# Reading a nanobody interface on the UPF0234 protein IMW88_02080

Target, the bacterial UPF0234 protein IMW88_02080 (possibly one domain of it): MPSFDIVSRADLQLIDNAVNITRKEIANRFDFKDVPVELDLRKKEHLLVITTESEMKLNQIIDVLLSRTMRQGVDVKMYDLSKPVEPTGKLIRKTIPIRNGLSQEEAKKLVKYIKELGLKVQASVMDDMVRVSGKKIDDLQTVIQHCKKAPFDFALQFVNMKS

Starting nanobody (VHH): DVQLVESGGGSVQAGGSLRLSCAASGKTSSINRVGWFRQAPGKEREGVAAGHVAVDLTYYADSVKGRFTVSLDNAENTVYLQMNSLKPEDTALYYCAATRFIGRNALKPDAYDYWGQGTQVTVSS

The site was a largely helical surface of the target. The nanobody's R33, in CDR1, formed a salt bridge with target D63, which also took hydrogen bonds from binder Y59 and the backbone of binder G103. In CDR2, binder H52, A54, V55 and L57 lay across target N59, I62, L66, V76, K77 and L81, while the backbone of binder T58 hydrogen-bonded to target N59. From CDR3, I102 rested against target L66, S67 and M70.

Numbering runs sequentially along each chain, with no antibody scheme, and every swap was in the binder. All structures and binding effects here were computed, so read them as predictions and not as measurements.

## 1. N32D and A106W

With N32D in CDR1 and A106W in CDR3, the variant ranked far lower than the starting design. N32 had only grazed target M70, and A106 had no consistent contact. The swaps added a negative charge and a large ring, and the model could no longer place the binder reliably. Such sparse original contacts did not explain the drop.

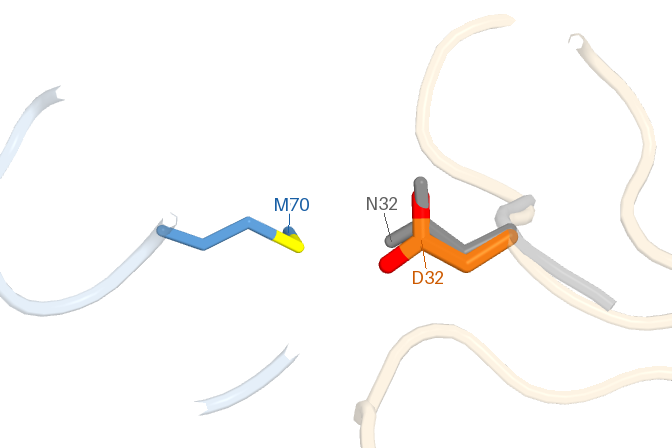
N32D near target M70, with the variant overlaid on the earlier pose; in close-ups the old side chain is gray, the new one orange and target residues blue. Here and below, any dashes link polar atoms that lie close in one sampled model; the text goes by what most predictions agree on, which may be fewer bonds.

## 2. H52Y and V55I

The CDR2 swaps H52Y and V55I were predicted to be harmless, leaving the ranking about level. H52 had rested on target L66, and V55 on target V76 and L81. The variant docked differently, with Y52 against target A27 and I55 against target N20, R23 and K24, so it said little about whether larger side chains suited the original patch. The starting design was kept.

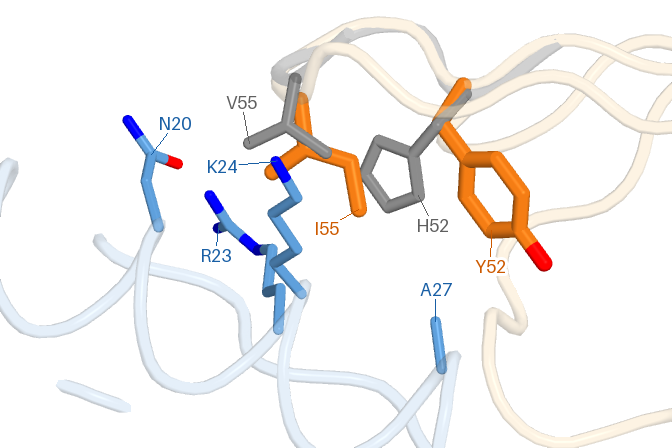
V55I and H52Y with target N20, R23, K24 and A27, the old binder overlaid on the new pose.

## 3. Y59I and G103F

Combining Y59I in CDR2 with G103F in CDR3 was strongly disfavored by the calculation. Binder Y59 had leaned on target N59 and D63, and both it and the G103 backbone had hydrogen-bonded to D63. No dependable pose emerged. A backbone that close to the target may have left no room for a phenyl ring, though isoleucine could also have contributed.

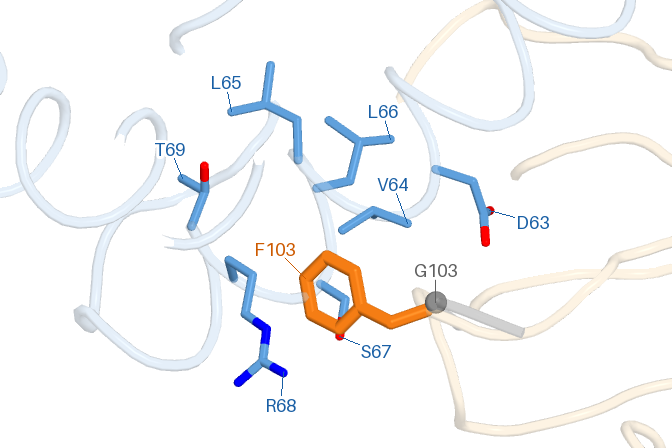
G103F beside target D63 through T69, with the variant overlaid on the earlier pose.

## 4. R33S and V55S

The variant carrying R33S and V55S was predicted to bind more weakly. Serine was too short and uncharged to replace R33's salt bridge with target D63, and it offered less nonpolar surface than valine to target V76 and L81. Either loss could have accounted for the result, and the new pose was uncertain.

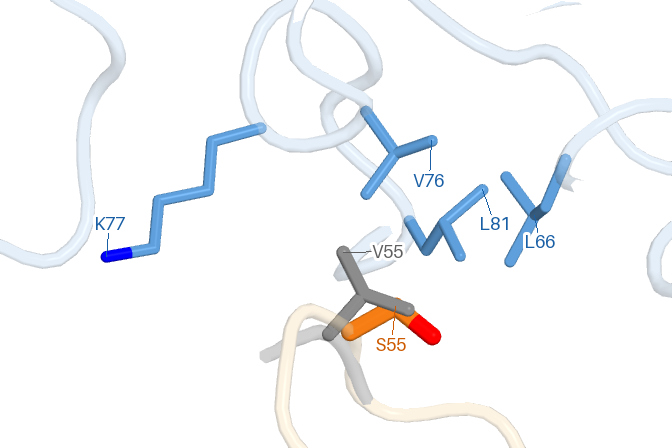
V55S with target L66, V76, K77 and L81, the variant overlaid on the earlier pose.

## 5. V55M and N105D

Together, V55M and N105D were predicted to diminish binding sharply, and the model gave no trustworthy placement. Methionine kept binder position 55 nonpolar but was longer than the valine that had fitted against target V76 and L81. In CDR3, N105 had merely brushed target Q60. An aspartate there might have been repelled by target D63, but the two effects could not be separated.

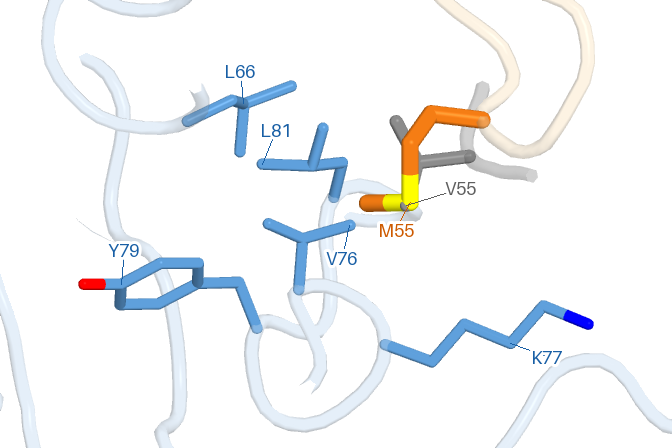
V55M with target L66, V76, K77, Y79 and L81.

## 6. N32D and Y59T

Pairing N32D with Y59T ranked lower than the starting design and left the docking unresolved. N32 had offered only a faint contact with target M70, whereas binder Y59 had covered target N59 and D63. Threonine is short and branches next to the backbone, so it may have failed to reach that surface.

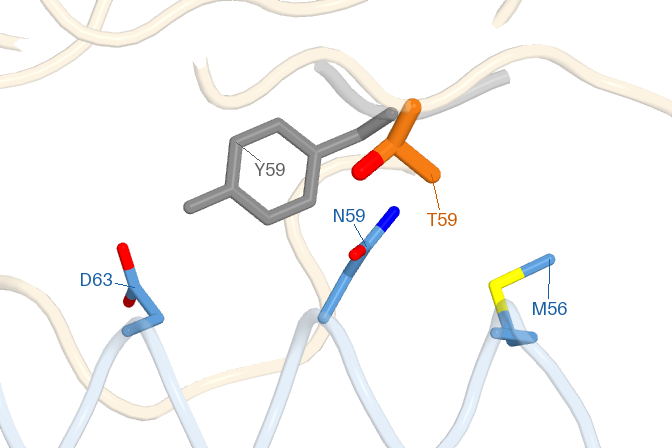
Y59T with target M56, N59 and D63.

## 7. A54S and N105R

A54S in CDR2 plus N105R was predicted to be very harmful. A54 had sat against target K77, and N105 at the edge of target Q60. The swaps added a hydroxyl and a long cationic side chain, with no credible pose to show where they went. Both charges had now fared badly at binder position 105, though always alongside another swap.

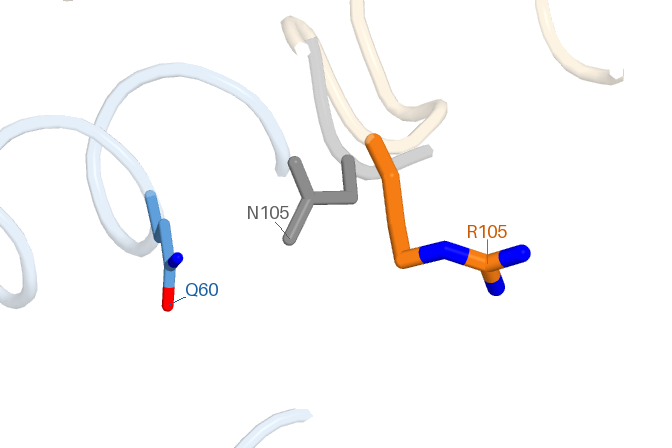
N105R near target Q60, with the variant overlaid on the earlier pose.

## 8. R104K and L107F

The CDR3 swaps R104K and L107F were favored by the calculation, and this variant became the best design so far. K104 kept the positive charge and skimmed target D63, as the arginine had. L107 had lacked a steady partner, while F107 just reached target M56. Aromatic rings pair well with methionine, but these contacts were too light to explain the gain with any certainty.

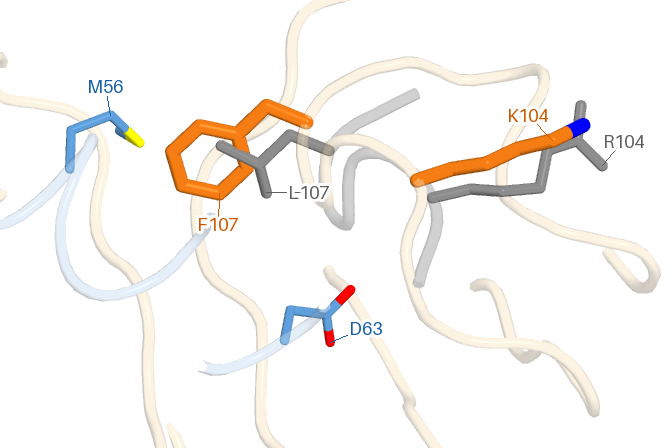
R104K and L107F with target M56 and D63.

## 9. N32D and A106W

On the new background, N32D with A106W again ranked far lower than the best design so far. As before, N32 had hardly met target M70, A106 had no regular partner, and the variant could not be docked convincingly. K104 and F107 had not rescued the pair, and the contacts still offered no explanation.

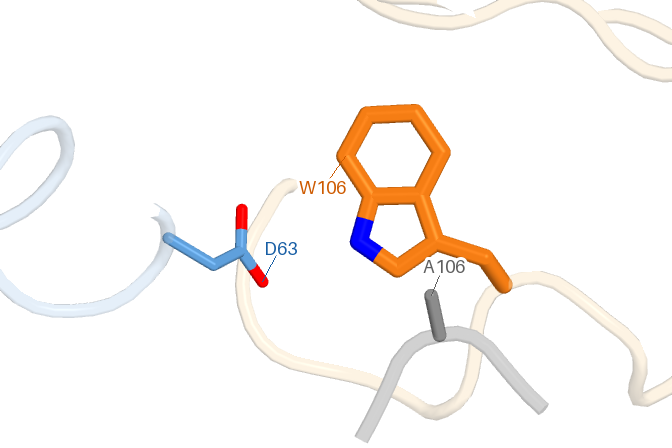
A106W with target D63.

## 10. Y59N and G103V

Y59N together with G103V was predicted to bind far more weakly. Binder Y59 had been hydrogen-bonding to target D63 and the backbone of target N59, while the G103 backbone bonded to target R29 and D63. Asparagine gave up the ring's reach and nonpolar surface, and valine may have crowded a closely approaching loop. No reliable pose was available to check either idea.

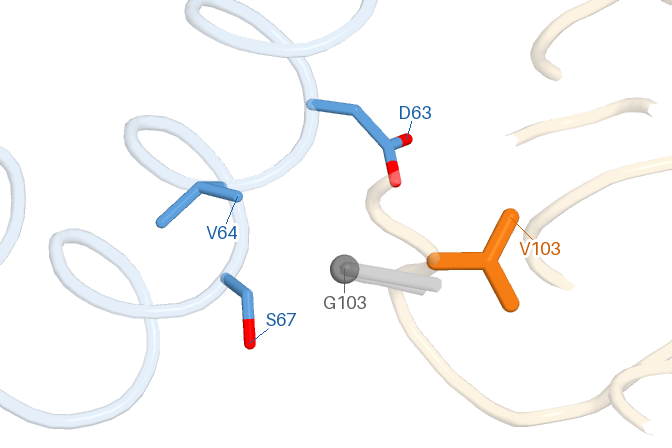
G103V with target D63, V64 and S67, the variant overlaid on the earlier pose.

## 11. I102Y and G103H

The calculation heavily disfavored the neighboring swaps I102Y and G103H. I102 had nestled against target L66, S67 and M70, next to the backbone hydrogen bonds of G103. Two rings probably overfilled this stretch of CDR3, although the pose was too uncertain to show it. Every replacement of G103 had now come in a much poorer variant.

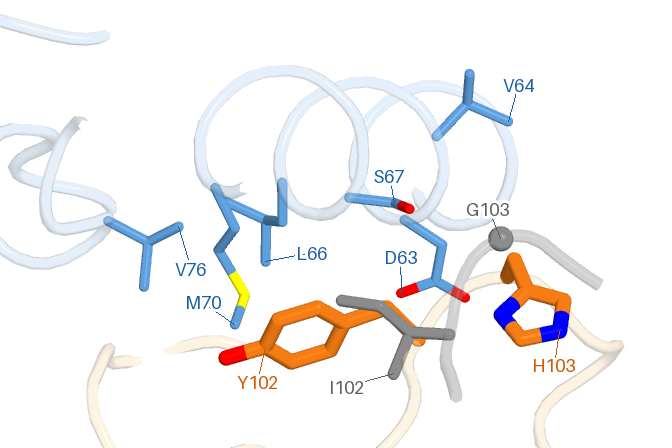
I102Y and G103H with target D63, V64, L66, S67, M70 and V76.

## 12. Y59H and I102R

Introducing Y59H and I102R was predicted to diminish binding greatly, with no settled pose. Histidine kept a ring but could not match tyrosine's reach toward target N59 and D63. Arginine put a long, charged side chain where isoleucine had met target L66, S67 and M70, plausibly a poor match for that mostly nonpolar patch.

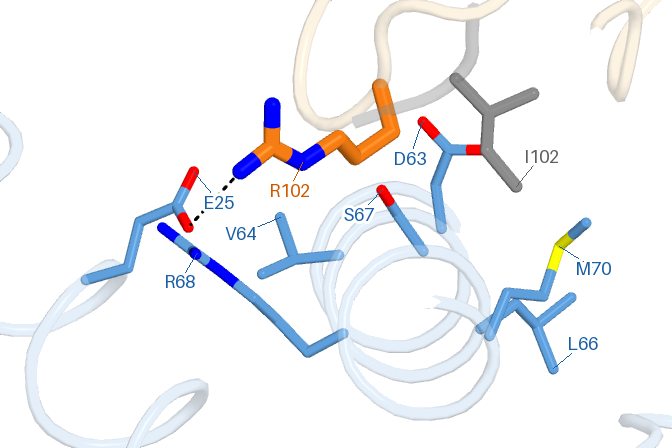
I102R with target E25, D63, V64, L66, S67, R68 and M70.

## 13. R33E and Y59T

The R33E and Y59T variant ranked far lower, and its placement was unreliable. R33 had paired with target D63, so glutamate likely turned an attraction into a repulsion. Threonine also gave up the tyrosine's contacts with target N59 and D63. The result fitted a need for positive charge at binder position 33 without isolating it.

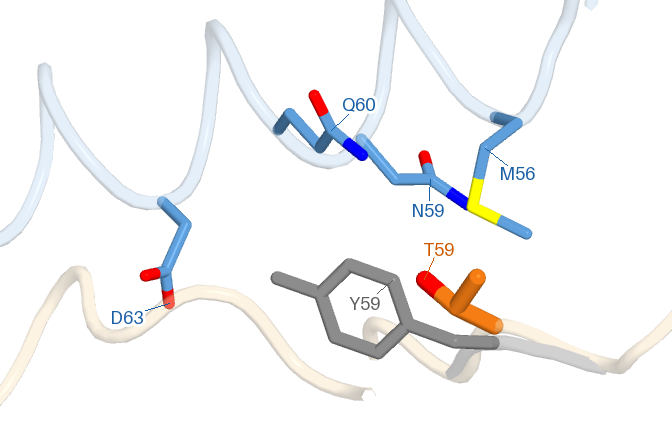
Y59T with target M56, N59, Q60 and D63, the variant overlaid on the earlier pose.

## 14. N32D and Y59L

N32D combined with Y59L was predicted to boost binding, making this the best design so far. D32 grazed target M70 just as asparagine had. Binder L59 gave up the tyrosine's hydrogen bonds and instead lay against target N59, Q60 and D63. Elsewhere, binder L57 gained contact with target D63 and binder D62 with target M56, while the G103 backbone lost its bond to D63.

The tyrosine's hydrogen bonds were therefore dispensable here, and N32D was tolerable in this company. Leucine may have fitted where isoleucine, threonine, asparagine and histidine had not because it is nonpolar and branches farther from the backbone, but most of those variants had different partner swaps.

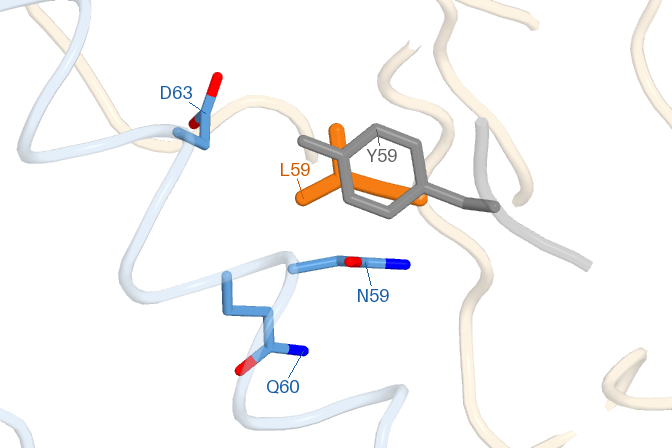
Y59L with target N59, Q60 and D63.

## 15. V55G and I102L

Adding V55G and I102L was predicted to be highly harmful, and no convincing pose remained. Glycine removed the side chain that had met target V76 and L81. I102 had touched target S67 and M70, with a backbone hydrogen bond to S67. Leucine kept its size but changed its branching. The lost valine seemed the more obvious cost, though neither swap was tested alone.

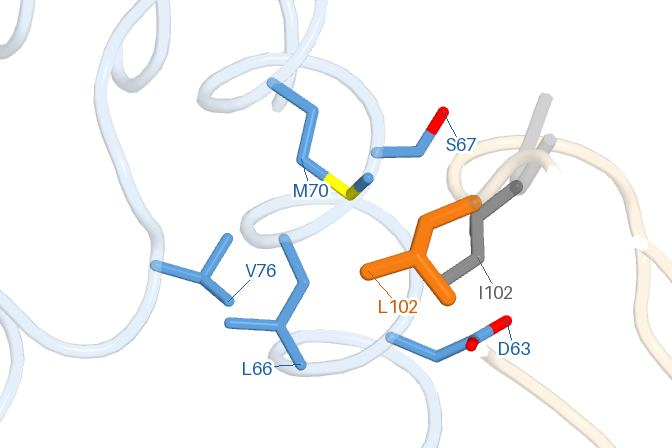
I102L with target D63, L66, S67, M70 and V76, the variant overlaid on the earlier pose.

## 16. F101K and A106W

With F101K and A106W in CDR3, the variant was predicted to bind far more tightly and replaced the best design so far. F101 had lacked a stable contact, whereas K101 lightly touched target D63. A106 had only skimmed D63, but W106 spread its ring over target M56 and N59.

The pose shifted as well. Binder V55 picked up target L66, binder L59 traded target Q60 and D63 for target E55, and binder L57 left D63. Binder D32 came close to the like-charged D63, a repulsion that K101 may have softened. Since variant 9 had also contained D32 and W106, the tryptophan apparently needed L59, K101 or both.

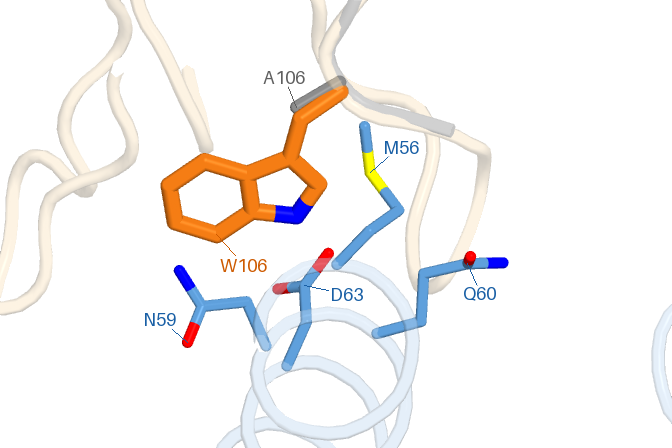
A106W with target M56, N59, Q60 and D63, the old binder overlaid on the new pose.

## The final design and what this target wants

Variant 16 was the best overall. It carried N32D, Y59L, F101K, R104K, A106W and L107F, ranked far higher than the start and had a confidently predicted interface.

Final sequence: DVQLVESGGGSVQAGGSLRLSCAASGKTSSIDRVGWFRQAPGKEREGVAAGHVAVDLTLYADSVKGRFTVSLDNAENTVYLQMNSLKPEDTALYYCAATRKIGKNWFKPDAYDYWGQGTQVTVSS

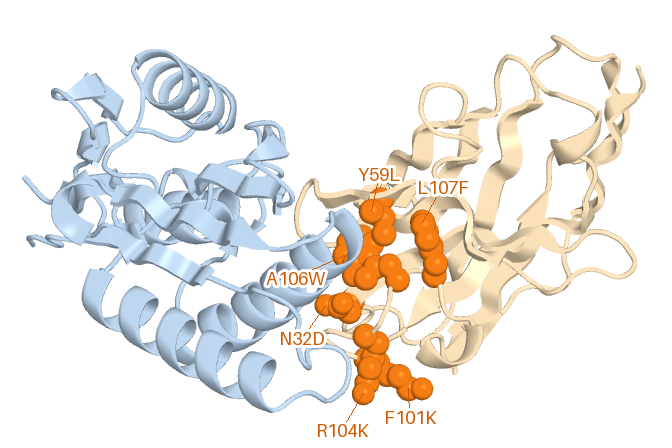
The whole final complex, with the target pale blue, the binder pale orange and side chains that differ from the start as orange spheres.

The predictions favored a polar center with nonpolar contacts on either side. Target D63 took a salt bridge from binder R33 and hydrogen bonds from binder H52 and the G103 backbone, which also bonded to target R29 and Q60. Compact nonpolar side chains suited one side: binder V55 against target L66, V76 and L81, and binder I102 against target D63, V64 and S67.

On the other side, binder L59, N105, W106 and F107 gathered around target M56, suggesting a preference for leucine and aromatic rings there. Binder L57 and the T58 backbone held target N59, and the framework's K65 formed a salt bridge with target E55. The like-charge pairings of binder D32 with target D63 and binder K104 with target R29 were tolerated, but were not features to copy.

Because every swap came in a pair, the cautions are inferences. The predictions favored keeping binder position 33 positive, 55 and 102 close to their original shapes, 103 as glycine and 105 uncharged. They argued against threonine, asparagine, histidine or isoleucine at binder position 59, and against adding W106 with D32 while Y59 and F101 were still in place.